Substitutions in a minibinder against a Geminocystis RelE/ParE family toxin

The starting design was a 70-residue minibinder that laid its second and third helices against a largely helical face of the target, a RelE/ParE family toxin from a Geminocystis type II toxin-antitoxin system. All structures and outcomes described here were computed rather than measured, and real binding may differ.

Target sequence: MSLLIRVSTKASQDLEDLFNYLARENESIAFKFFDSSRETIALLAKMPNLGKSCQIANPKLKGLRQYRFKGFNKFLVFYFVSDNLLIIVRVLQGNRDIETILNKE

Starting design: MKELRKLVKELLKEIVESLEKRGKKPSMGLFLMFLIVVAEHKYKKLKPKDQDKFAKEFAKEAVKYLKKNQ

This is the structural model for those sequences.
Amino acid sequence: MSLLIRVSTKASQDLEDLFNYLARENESIAFKFFDSSRETIALLAKMPNLGKSCQIANPKLKGLRQYRFKGFNKFLVFYFVSDNLLIIVRVLQGNRDIETILNKE
Amino acid sequence: MKELRKLVKELLKEIVESLEKRGKKPSMGLFLMFLIVVAEHKYKKLKPKDQDKFAKEFAKEAVKYLKKNQ
């Protein structure tokens, strides 16, 4: 049983920015990231508890989880489950100040 | 290969038309979002090997579309 998927506007922009970032260096790698994004999010829709719980002070993000993209260890998808929805909140590189970024949501 | 590319172009056209009806400008982020949502249900009938190839071919066609229409 798979959850319905909702990708936030910010997450959609994050994905586009990362795709373009990778494509500037190597389009083949960007295409692999495109596919990894599809595969990873589809997996989370089936098994949402695979991600690690996040301890974030922002109450709007209670229950937030993070998961690494398959084949792209530096990139994390941040999501939570609400009702029957898998809600993709952000997609960020792990070297960024994640807590500061997410507390501003 | 010809059959796969035909399916890719058909899906891309459908997504573009849906975005236009909603007043939204196509972008790689929106293409990826729609592929994630739509492809979960529509291309599961393809062999796993073809599913991976479908997504990569879709991305290539999406890039071509954006370069041509941007």

Binder M28, L32, L35, F58 and A59 gathered around target F34, while binder M33, I36 and V37 reached the target strand carrying I5 and V7. Polar contacts involved target S12, E16, E27, R38 and K46.

The first mutant, F31Y/K49T, changed binder residues in helices 2 and 3 that had no steady contact with the target. Predicted affinity declined from that of the starting design, which remained the current lead. The mutant could not be placed reliably, and the original contacts did not explain why.

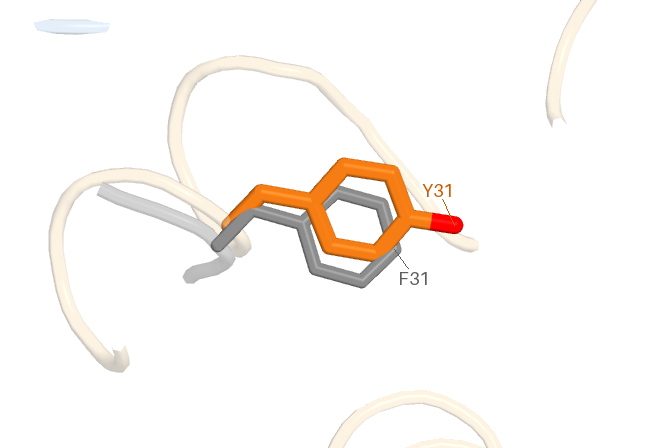
Binder F31Y, with no target residue near enough to draw; close-ups show old side chains in gray, new ones in orange and target residues in blue. Each close-up shows one of several predicted models, with close polar atoms joined by dashes; a bond that most other predictions lack is treated as absent in the text.

Q51K replaced a helix 3 glutamine that also lacked a steady contact. It was predicted to help binding and was carried forward. The lysine only grazed target D35 and R38, while binder E40 gained a salt bridge to R38 and binder K67 lost one to target E27. The added positive charge may have offset repulsion between binder D52 and target D35.

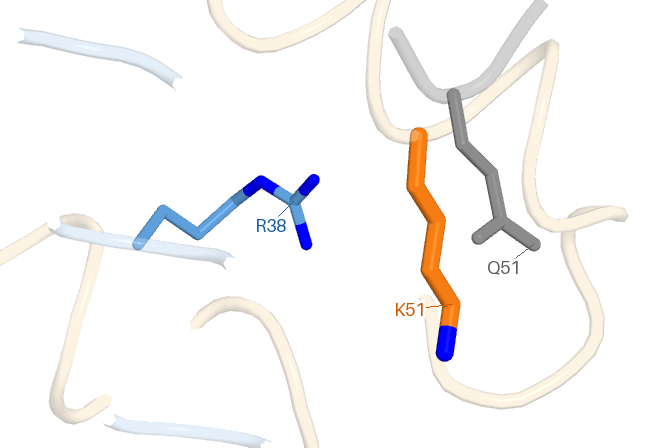
Binder Q51K beside target R38.

L32A/I36V shortened two helix 2 residues, the leucine touching target L15, F34 and S37 and the isoleucine touching target I5, S37, R38 and I41. Introducing the pair gave a large decline in predicted binding. No dependable pose emerged, probably because hydrophobic packing was lost, although the two effects could not be separated.

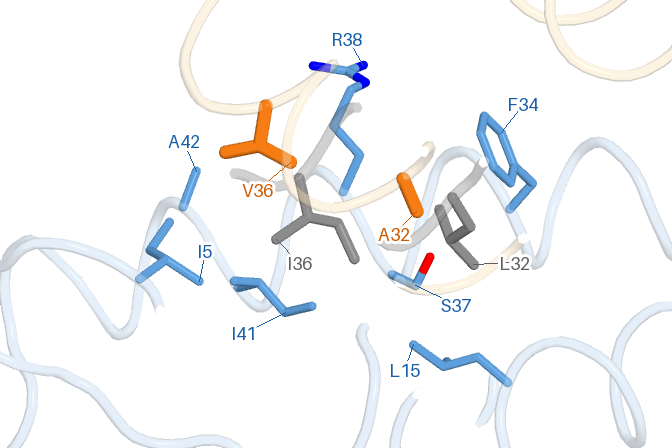
Binder L32A/I36V among target I5, L15, F34, S37, R38, I41 and A42.

M33Q/A59E altered a helix 2 methionine lying against target V7 and S12 and a helix 3 alanine against target F31 and F34. Compared with the current lead, computed binding was far worse. The binder's placement became uncertain. A carboxylate facing two aromatic rings was a plausible cause, but losing the methionine may also have mattered.

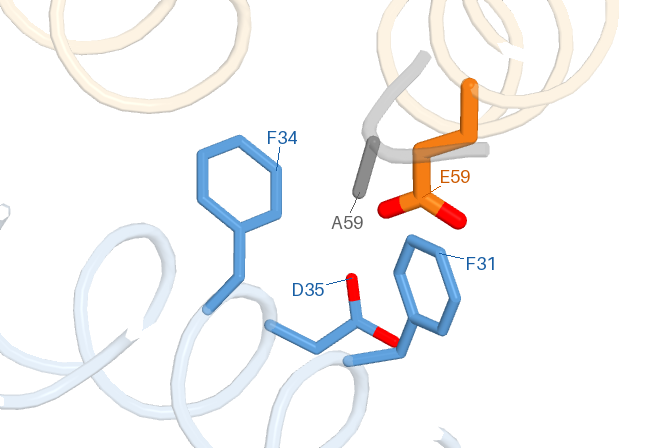
Binder A59E with target F31, F34 and D35.

A59I put a larger hydrophobic residue at the same site beside target F31 and F34. Following this substitution, the binder was expected to bind much less tightly. The isoleucine additionally reached target F19, but binder M28 lost target F19 and F34, and binder S27 lost its hydrogen bond to target E16. The extra bulk apparently displaced neighboring contacts.

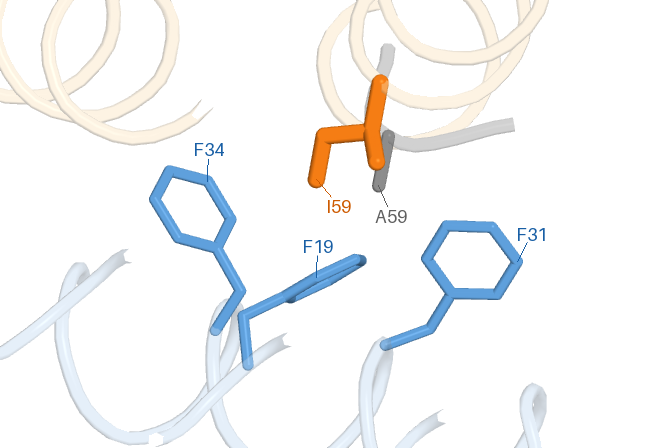
Binder A59I with target F19, F31 and F34.

M28E exchanged the helix 2 methionine resting on target F19 and F34 for glutamate. Predicted affinity fell far below that of the current lead. No convincing complex formed in the model, suggesting that this aromatic patch accommodated a charge poorly.

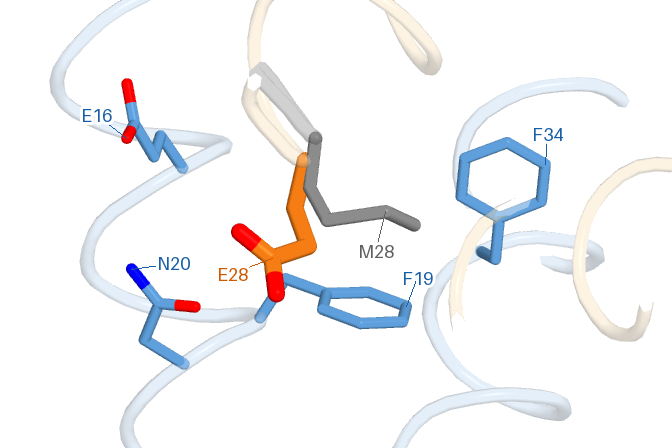
Binder M28E with target E16, F19, N20 and F34.

E40L/K60N replaced a helix 2 glutamate that paired with target R38 and touched A42, and a helix 3 lysine lying on target F31. The pair was predicted to hurt binding severely. The pose was unresolved, and loss of the salt bridge, the lysine's packing or both could have been responsible.

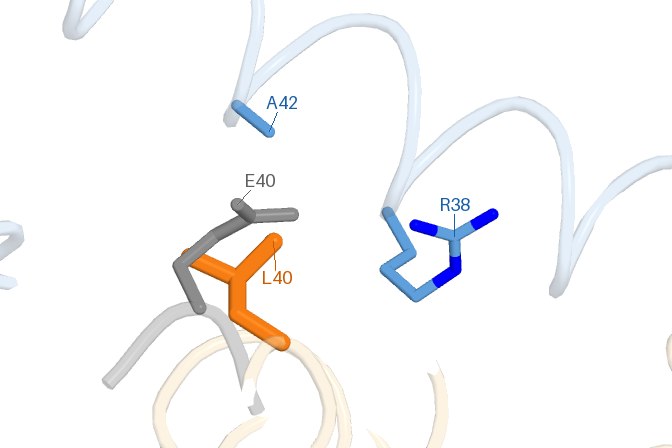
Binder E40L near target R38 and A42.

A59S added a hydroxyl to the alanine facing target F31 and F34. The result was a steep decline in modelled binding, with no reliable pose. Since serine is scarcely larger, the position appeared to require nonpolar character as well as small size.

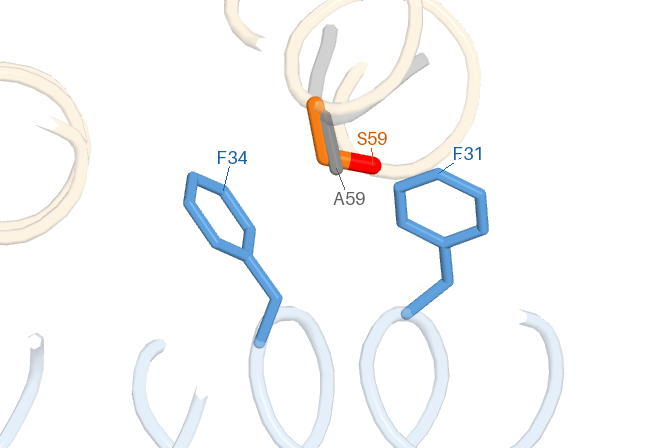
Binder A59S beside target F31 and F34.

D52S replaced a helix 3 aspartate that formed a salt bridge with target R38 and sat near the acidic target residues D35 and E39. Against the current lead, computed binding was far better, and the substitution was retained alongside Q51K. Serine hydrogen-bonded to target D35 and R38, and binder K67 regained its bridge to target E27. A small neutral group probably relieved repulsion while preserving polar contact.

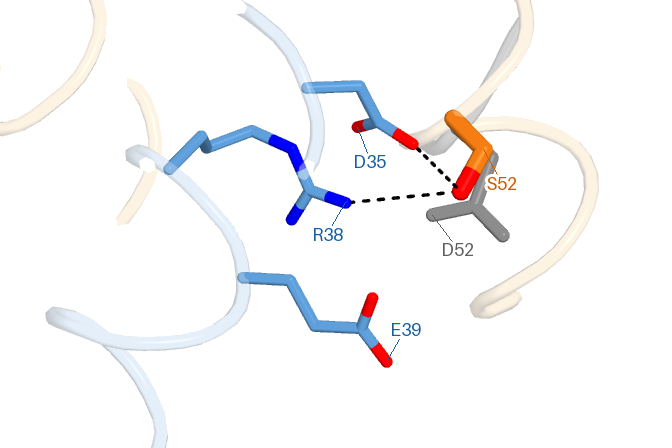
Binder D52S with target D35, R38 and E39.

G29Q added a side chain where the helix 2 backbone hydrogen-bonded to target S12 and E16. After this change, the binder was expected to bind less tightly. Glutamine hydrogen-bonded to target S12 and the T9 backbone and touched Q13 and E16, but binder S27, L32 and I36 lost contacts with target E16, S37 and I5, respectively. Making room for it seemingly cost more than the new bonds returned.

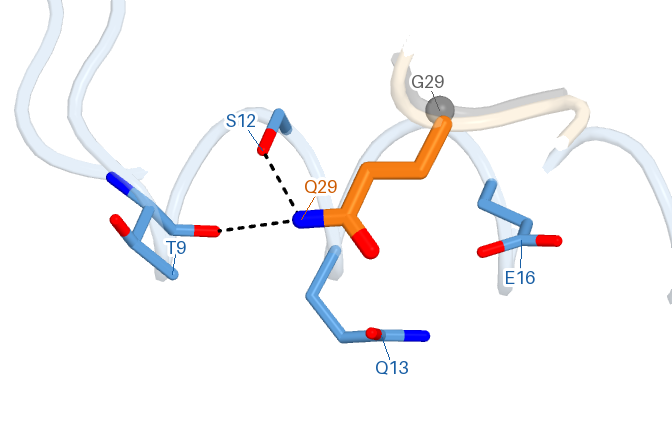
Binder G29Q with target T9, S12, Q13 and E16.

A55S changed a helix 3 alanine touching target D35. Predicted affinity showed no clear departure from the current lead, which was kept. Serine gained a hydrogen bond to D35 while binder S52 lost its bond to target R38, possibly an even trade.

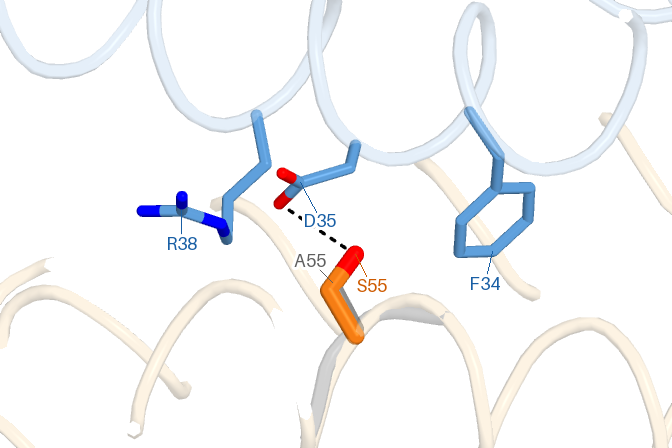
Binder A55S with target F34, D35 and R38.

E40W/S52Y placed large aromatics at the glutamate touching target A42 and the serine bonded to target D35 and R38. Together they were predicted to harm binding greatly. Tryptophan found no steady partner, tyrosine lay against D35 without the serine's hydrogen bonds, and binder K56 lost target K32 and D35. Bulk probably suited this polar region poorly, though neither substitution was tested alone.

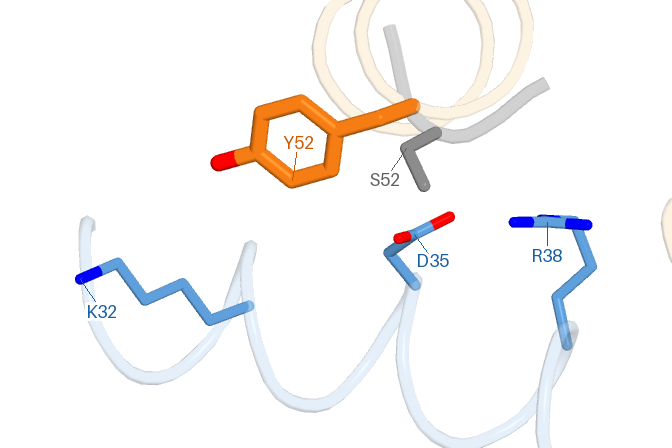
Binder S52Y with target K32, D35 and R38.

K67E reversed the charge of the helix 3 lysine paired with target E27. Introducing it gave essentially no shift in predicted binding, and it was not adopted. Like charges now sat close together, so this pairing evidently counted for little, perhaps because water screened it.

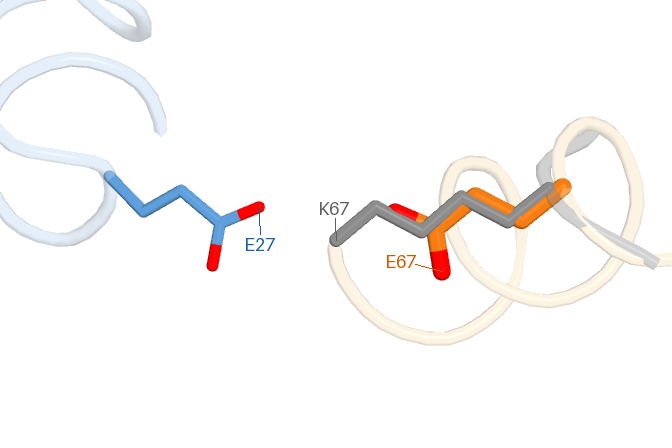
Binder K67E beside target E27.

L35F/E40K changed the helix 2 residues touching target F34 and A42, respectively. Computed binding was better, and this mutant became the current lead. Phenylalanine contacted both target F34 and R38, while lysine only brushed target S2. Binder Y43 also settled against R38, and binder S52 lost its hydrogen bond to it. Aromatic packing around the arginine may have supplied the gain, but neither substitution could be credited alone.

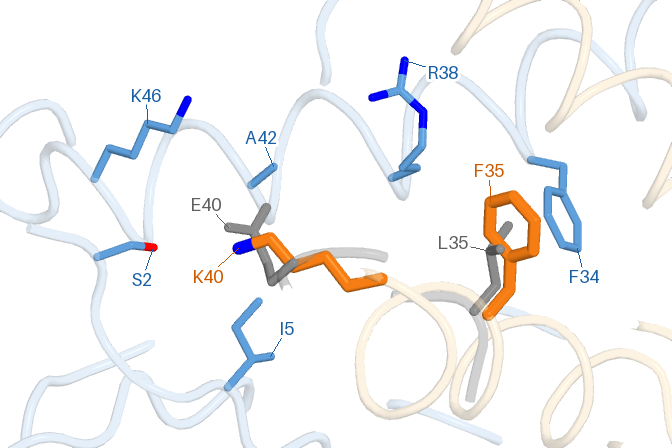
Binder L35F/E40K with target S2, I5, F34, R38, A42 and K46.

L32G put glycine in place of the helix 2 leucine lying against target L15, F34 and S37. With this substitution, the binder was expected to bind far less tightly. Glycine only skimmed target F19 and F34, and the start of the helix shifted toward target N20 and A23, giving up hydrogen bonds to target S12 and E16. The leucine probably anchored the helix, which glycine may also have made more flexible.

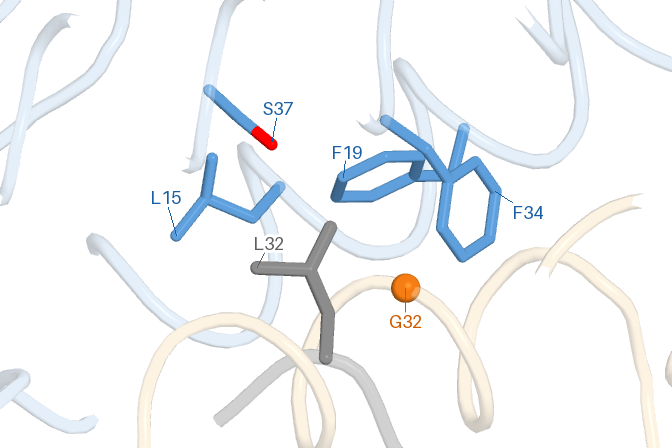
Binder L32G with target L15, F19, F34 and S37.

K51Q restored the original glutamine in place of the lysine grazing target D35 and R38. Predicted affinity was about level with that of the current lead, and K51 stayed. Glutamine now hydrogen-bonded to R38. With binder D52 gone, a compensating positive charge may no longer have been useful.

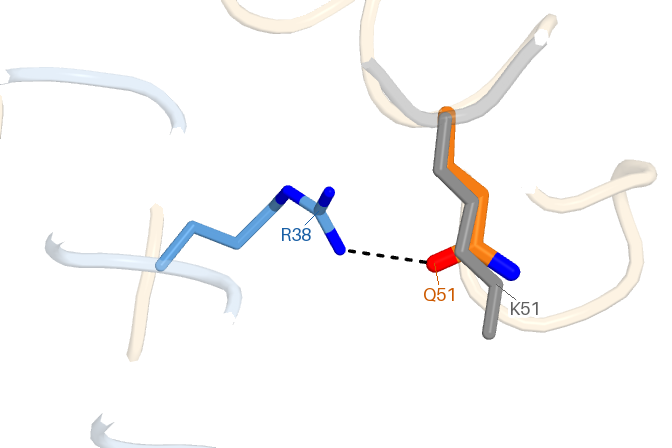
Binder K51Q beside target R38.

F35Q replaced the binder ring lying against target F34 and R38 with a polar amide. It was predicted to weaken binding sharply. Glutamine still touched F34 but not R38. Because the earlier leucine had also lacked that contact just before its replacement, reduced hydrophobicity probably contributed.

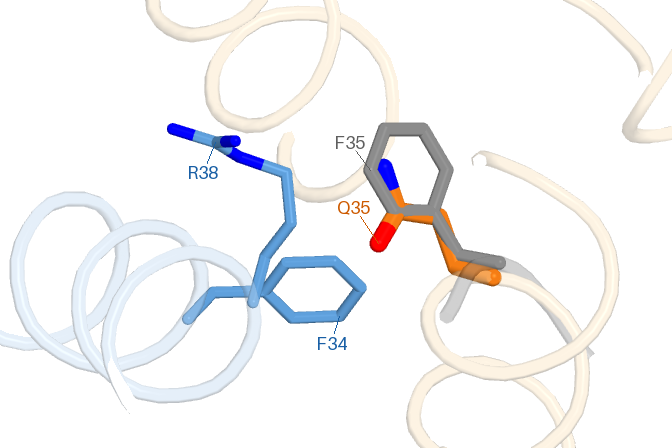
Binder F35Q with target F34 and R38.

M28E was introduced again, now into the current lead, where the methionine still rested on target F19 and F34. It gave a large decline in modelled binding and left the pose uncertain. The intervening substitutions had apparently done nothing to make a charge acceptable there.

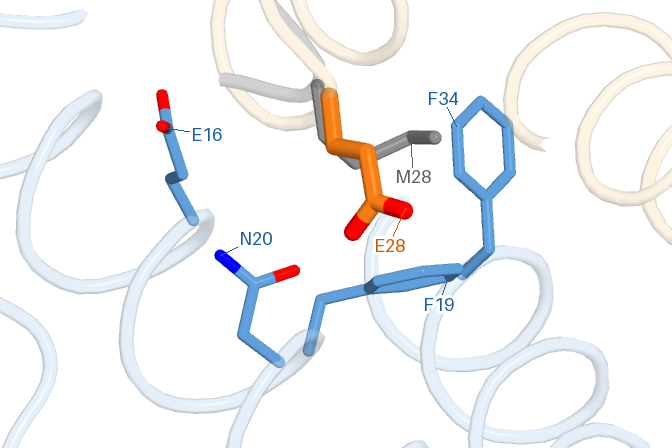
Binder M28E, laid onto the earlier design's pose, with target E16, F19, N20 and F34.

The best design overall carried L35F/E40K/Q51K/D52S. Its interface was modelled with confidence, and its predicted binding was far better than that of the starting design.

Final design: MKELRKLVKELLKEIVESLEKRGKKPSMGLFLMFFIVVAKHKYKKLKPKDKSKFAKEFAKEAVKYLKKNQ

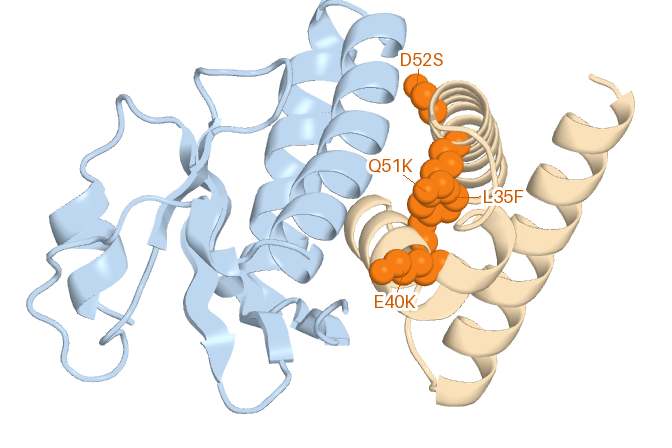
The whole final complex, with the target in pale blue, the binder in pale orange and the side chains that differ from the start as orange spheres.

The predictions favored a binder that covered target F19, F31 and F34 with closely fitted nonpolar side chains: methionine at binder position 28, leucine at 32, a large hydrophobic residue such as phenylalanine at 35, and alanine at 59. Binder M33, I36 and K60 also seemed worth keeping, although each was changed only as part of a pair. Glycine was preferred at 29, and a small neutral hydrogen-bonding residue at 52, facing target D35. With that serine present, binder positions 51, 55 and 67 tolerated the substitutions tried. The predictions argued against an acidic residue at 28 or 52, a long side chain at 29, loss of the side chain at 32, a polar residue at 35, and either bulk or polarity at 59.